Designing an antibody Fv against an acidic site on a DUF3786 protein

A surface that mixes carboxylates with exposed aromatic rings and prolines poses an awkward problem: a binder has to cover the greasy parts without leaving buried charges unpartnered. This site on the DUF3786 domain-containing protein from Eubacterium limosum is such a surface. All structures and binding effects here are computed rather than measured, so they may be mistaken.

Target: MDLADETPVSDAFVPFADQQEGLLRGTKFDHTAAQALRAFLTGRRPEQVKAALQKLDAAFVPSNADLCAVLPFLPCYPIALKIWFDDEEFPPEGKLLLSKSASHYLTIEDAVVAGEFILRELETAFVS

Starting Fv: VH: QVQLKESGPGLVAPSQSLSITCTVSGFSLTSYSVNWVRQPPGKGLEWLGMITPKDYELYNSALKSRLSISKDNSKSQVFLKMNSLHTDDTARYYCARGRTPHEKYWGQGTTLTVSS VL: DIQMTQSPASLSASVGETVTITCRASGNVANMVAWYQQKQGKSPQLLVYYADRLLDGVPSRFSGSGSGTQYSLKINSLQPEDFGSYYCQHSLNDPYTFGGGTKLEIK

Here is the predicted structure of the unmutated complex.
Amino acid sequence: MDLADETPVSDAFVPFADQQEGLLRGTKFDHTAAQALRAFLTGRRPEQVKAALQKLDAAFVPSNADLCAVLPFLPCYPIALKIWFDDEEFPPEGKLLLSKSASHYLTIEDAVVAGEFILRELETAFVS
Amino acid sequence: QVQLKESGPGLVAPSQSLSITCTVSGFSLTSYSVNWVRQPPGKGLEWLGMITPKDYELYNSALKSRLSISKDNSKSQVFLKMNSLHTDDTARYYCARGRTPHEKYWGQGTTLTVSS
Amino acid sequence: DIQMTQSPASLSASVGETVTITCRASGNVANMVAWYQQKQGKSPQLLVYYADRLLDGVPSRFSGSGSGTQYSLKINSLQPEDFGSYYCQHSLNDPYTFGGGTKLEIK
């Protein structure tokens, strides 16, 4: 991933639990999404995962993760995916994060539905 | 085996600049990020910044105007530079490798004293 | 920026006691929390990552827990080698701040 192809974003990305009135439902989704991502990432090669994200028109941004993709499903409501790939010492980990500005426009229910859709699309893009 | 070693000047006068080198072995700087952390005497740990495999740099916002992190992949070296030193910058400086967002491997650190 | 408020700042305990150290994050860090042990004059050593995952080789008397903004490190049946300083750190979004530390001393 070239530095020239990474575009800094001005928005912050936060857990779904931070959505207004999202303490219980958002926390539950943050957990189940992380579990689903860990299962999806286990044993998969970084280049294959990046290719699947490219099929979803991800914009890659720099972060502390091995790969950080911003997915533009709705122009006003980007969702970020941070990925740490497995190695000999650590299992993989993934976090799905919501644009902080989305809390102004989405209910927690809408946000969770969008997150679930992205997880399904990622699995579909990988196998296709 | 993964190892990191810091080396620096030891003693520097106020208002001058610091350069500390982290020499790594057992892994590639094109595959892993390296973090810089400092610890003033008797005090806690302070994250300073990091450099990623693709040369993206992240900095502690309070220090960003004075910090620069760079690396030379072929020499397995990461560099921390800090300008306009104050006596408050006296600390032990560590480099660390993190993969699963937390730092498992640390250098032994090098002490910087800023004194006139 | 997310701040980590670690408590207590110092703690005295006897060998064999159980202690708990806490960190409260000023915002949700989604279990992206690590705990480190630092013995005097030494580099920090990772104990726990992802809030509750124990690093291989760390004694099972250590355990981490928590979610959201509240996190804890528990040390069961303290041993002489457990005395030293402990730090939490979050790593969801930069800056990746540390807690202020807890100095664990022998009573």

H: and L: mark the binder's heavy and light chains, each numbered sequentially, and unprefixed residues belong to the target. Each step mutates the parent, meaning the best design so far.

Step 1 combines H:Y56L, H:T100L, L:L92I and L:Y96H, which leave the modelled binder about as sticky as before. L:I92 keeps the backbone hydrogen bond to K82 but loses the packing against P15 and L97, while L:H96 retains only the hydrogen bond to N64. H:L56 trades L3 for S63, and H:L100 trades F90 for W84. Gains may offset losses, and the parent stays.

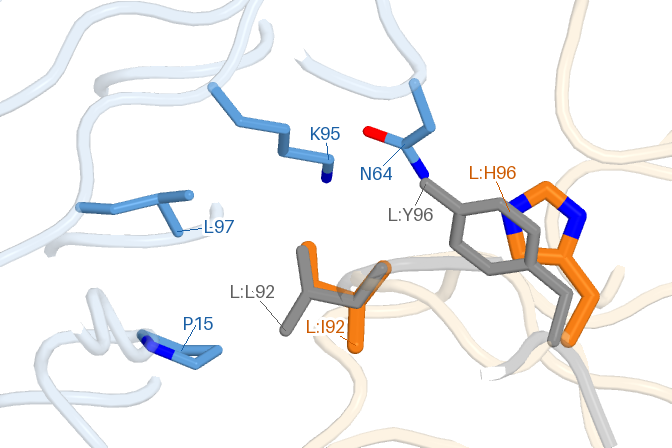
L:L92I and L:Y96H near P15, N64, K95 and L97, with old side chains gray, new ones orange and target residues blue. In every panel, a dashed line is a polar contact in that particular model; the text counts only contacts that most of the models share.

Step 2, H:Y56T, is predicted to be binding-neutral and is set aside. Threonine still touches P62 and exchanges contact with L3 for a hydrogen bond to E6, suggesting that the ring is dispensable.

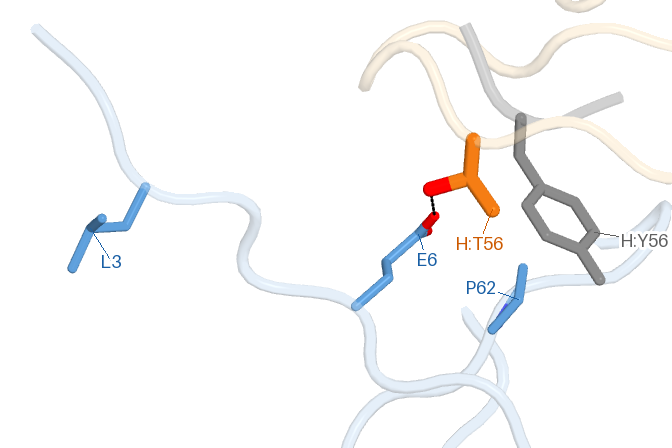
H:Y56T with target residues L3, E6 and P62.

Step 3 compares L:A30L with the parent, and its computed binding is better. Alanine in this CDR-L1 position already touches P15 and bonds to K95 through its backbone. Leucine preserves both and also rests against D30 and K95, so its longer nonpolar side chain probably fills unused space. This becomes the parent.

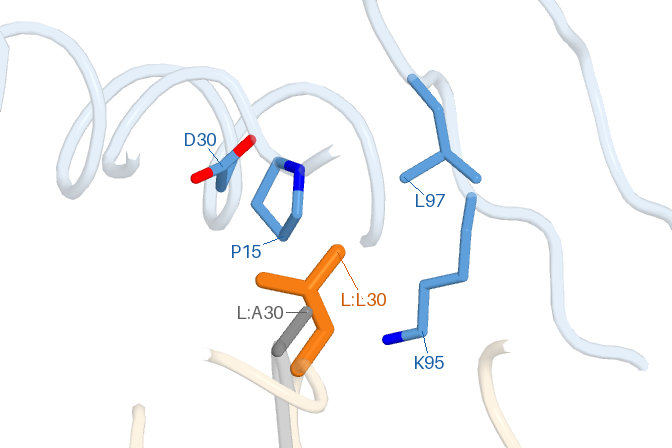
L:A30L among P15, D30, K95 and L97.

If H:M50Q and L:L92G are introduced, as in step 4, the prediction is a large impairment. Glutamine only grazes N64, where methionine packed. Glycine gives up P15, K95 and L97, and neighboring L:N93 loses its hydrogen bonds to F13 and K82. Since isoleucine shed packing without an overall penalty in step 1, a loosened CDR-L3 backbone may matter here, though H:M50Q could share the blame. Neither is kept.

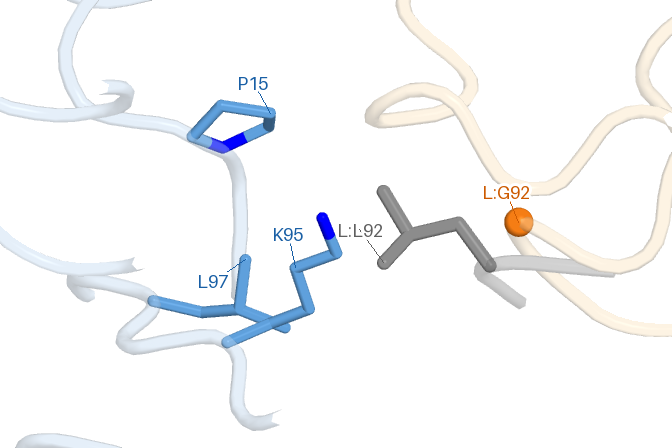
L:L92G beside P15, K95 and L97.

Step 5 pairs H:L58F with H:R99S, which benefits predicted binding. Phenylalanine extends the CDR-H2 contact from N64 to S63. Serine in CDR-H3 makes no lasting contact, surrendering arginine's salt bridge to D66 and its contacts with W84, F85 and F90. The contacts alone hardly explain the gain, and neither mutation is tested separately. Both carry forward.

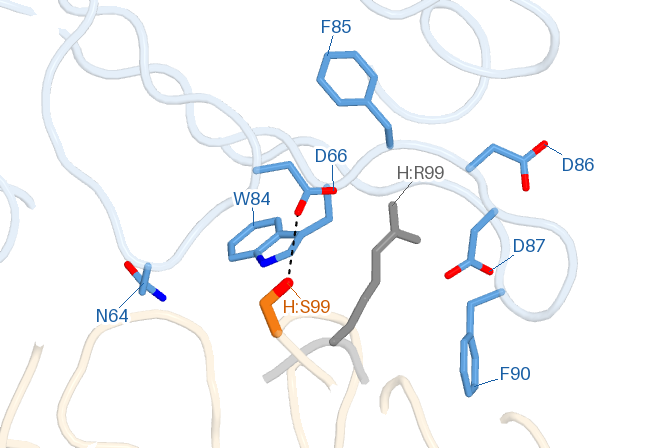
H:R99S with D66, W84, F85, D87 and F90.

In step 6, H:Y32R, H:T100G, H:E103P and L:D94T make the modelled binder stickier. H:R32 bonds to the backbone of D87, a residue tyrosine merely brushed. H:G100 leaves W84 and bonds to D87 through its own backbone. L:T94, replacing an aspartate that skimmed N64, packs there and hydrogen bonds to D11. Position H:103 has no stable contact either way. Removing two carboxylates plausibly also suits this acidic surface, but credit belongs to the group, which enters the parent.

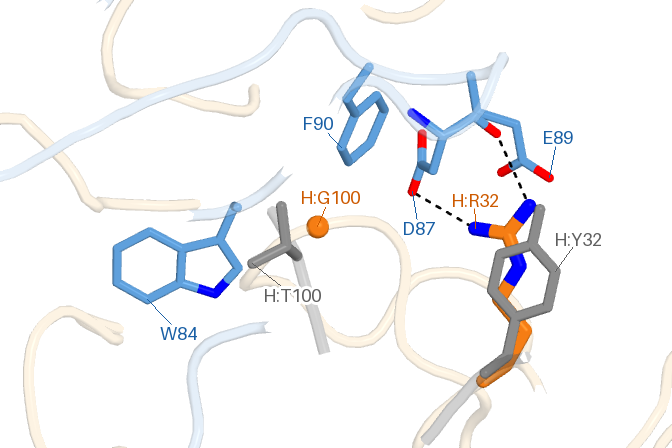
H:T100G and H:Y32R near W84, D87, E89 and F90.

Step 7, H:P101W, neither helps nor hinders predicted binding. Tryptophan keeps proline's contact with W84 and reaches E93, but L:Y50 shifts from F90 and the P91 backbone toward R38 and K95. The extra bulk seems only to redistribute contacts, so proline stays.

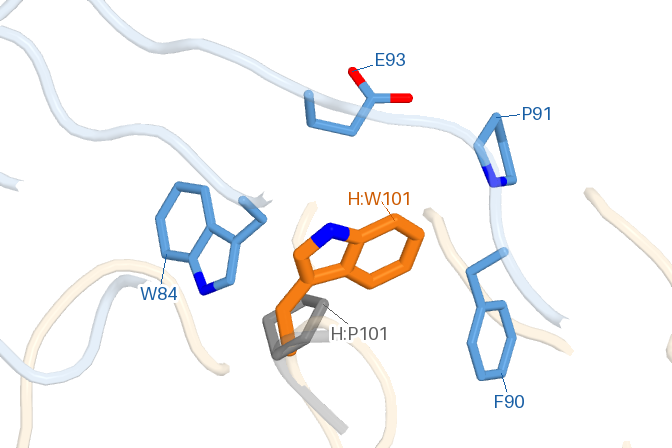
H:P101W with W84, F90, P91 and E93.

Step 8 sets H:F58Y, H:R97D, L:G27I and L:L30Y against the parent, and computed binding is far worse. The variant has no reliable bound arrangement, so new contacts cannot be read. Aspartate may repel E89, which arginine paired with, and tyrosine may crowd the space that L:L30 fills. These are guesses, and all four mutations are dropped.

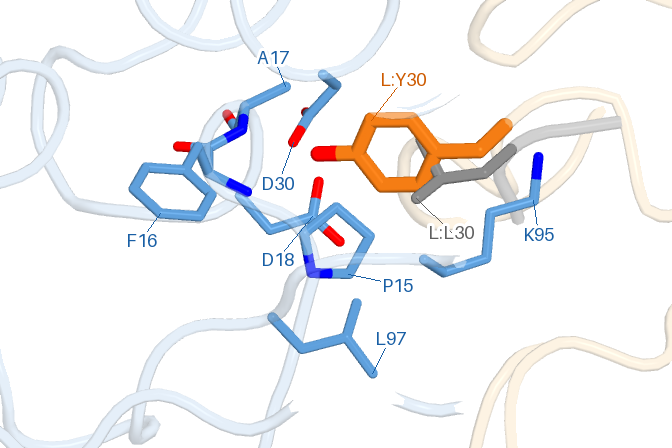
L:L30Y laid onto the parent's pose, near P15, D18, D30, K95 and L97.

With L:Y50S in step 9, the predicted verdict is impairment. The CDR-L2 tyrosine lies across F90, P91 and E93 and bonds to the P91 backbone, whereas serine only hydrogen bonds to E93. A small hydroxyl side chain apparently cannot replace the ring's coverage, and tyrosine stays.

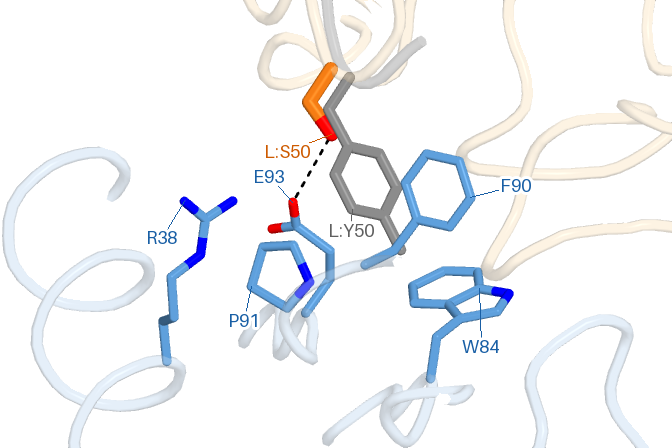
L:Y50S with R38, W84, F90, P91 and E93.

Step 10, H:S99V, is inconsequential for predicted binding. Valine keeps the contact with F90 and replaces serine's hydrogen bond to E89 with packing, while H:R32 lets go of D87. Either compact residue seems acceptable, and the parent is unchanged.

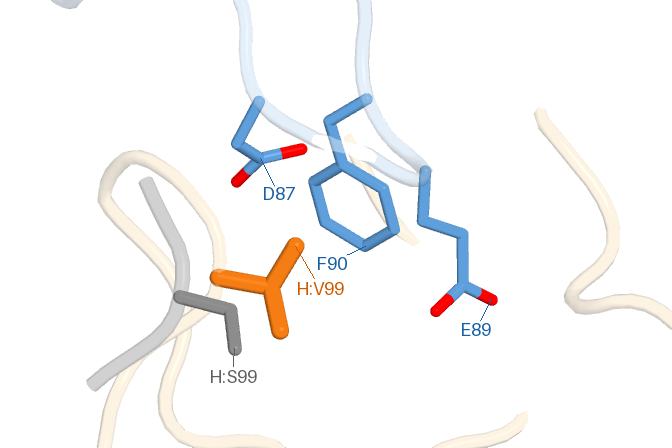
H:S99V beside D87, E89 and F90.

In step 11, H:R32Y, H:Y56T, H:F58L and L:T94S render the modelled binder less sticky. H:Y32 loses D87, L:S94 loses D11 and N64, and H:L58 leaves P8 and N64 while picking up P62. H:T56 still touches P62 and was neutral alone in an earlier parent, which points toward the other three. None is kept.

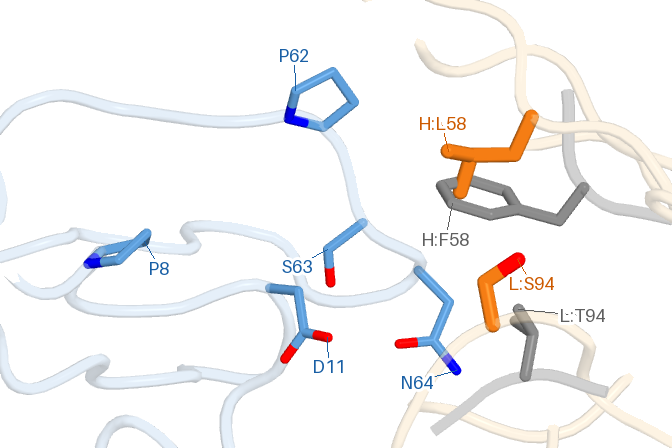
H:F58L and L:T94S with P8, D11, P62, S63 and N64.

Step 12, H:R97L with L:L55W, is binding-neutral in the prediction. H:L97 forfeits the salt bridge to E89, while L:W55 covers E89 as well as the F90 that leucine touched. Either the packing compensates or that bridge contributes little. The parent stands.

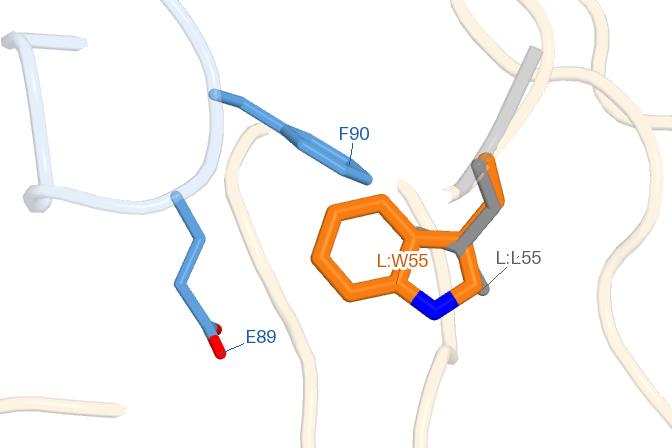
L:L55W next to E89 and F90.

Step 13 weighs H:Y105K against the parent, and computed binding is about equivalent. Tyrosine leans on E89, but lysine finds no lasting partner, so a positive charge near an acid does not guarantee a salt bridge. It is not adopted.

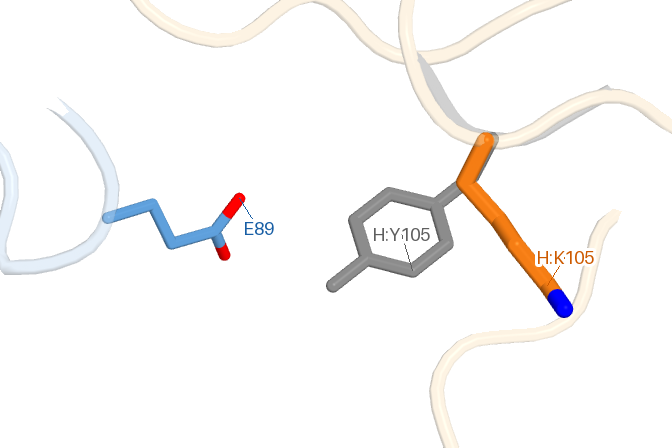
H:Y105K and E89.

When step 14 introduces H:P101F, H:H102F, H:Y105L and L:Y49W, the expected result is essentially no change. H:F101 adds E93 to its W84 contact, and framework residue L:W49 adds P91 to F90. However, H:F102 loses F90 and H:L105 loses E89. The exchanges appear to cancel, and the parent is retained.

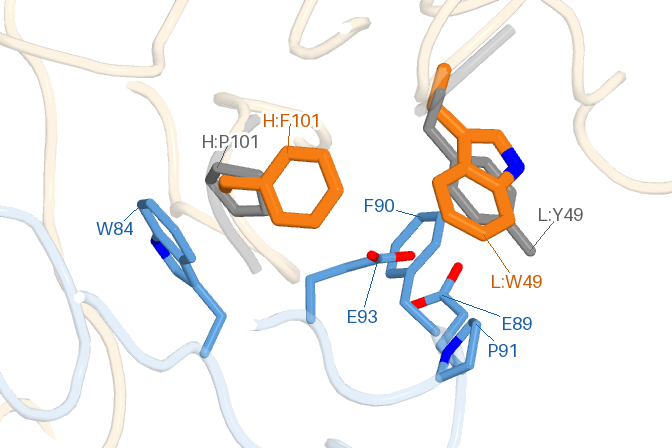
L:Y49W and H:P101F with W84, E89, F90, P91 and E93.

The best design is the one from step 6, carrying H:Y32R, H:L58F, H:R99S, H:T100G, H:E103P, L:A30L and L:D94T. Its interface is confidently modelled, and its predicted binding is far better than that of the starting Fv.

Final Fv: VH: QVQLKESGPGLVAPSQSLSITCTVSGFSLTSRSVNWVRQPPGKGLEWLGMITPKDYEFYNSALKSRLSISKDNSKSQVFLKMNSLHTDDTARYYCARGSGPHPKYWGQGTTLTVSS VL: DIQMTQSPASLSASVGETVTITCRASGNVLNMVAWYQQKQGKSPQLLVYYADRLLDGVPSRFSGSGSGTQYSLKINSLQPEDFGSYYCQHSLNTPYTFGGGTKLEIK

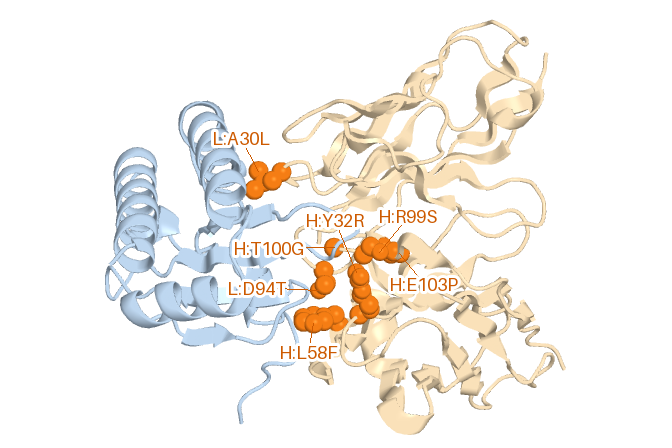
The final complex, with the target pale blue, the binder pale orange and side chains that differ from the start as orange spheres.

For this target, the predictions favor a medium aliphatic side chain at L:30 against P15 and K95, and tyrosine at L:50 over F90, P91 and E93. Single mutations support both. With less certainty, grouped mutations favor a branched hydrophobe at L:92, methionine at H:50 and phenylalanine at H:58 around N64, threonine at L:94 facing D11, and arginine at H:32 with glycine at H:100 beside D87. Compact serine or valine suits H:99. Larger rings around W84 and F90 bring no predicted gain. The changes to avoid are shrinking L:Y50 to serine and, more tentatively, glycine at L:92, a bulky ring at L:30 and an acid facing E89.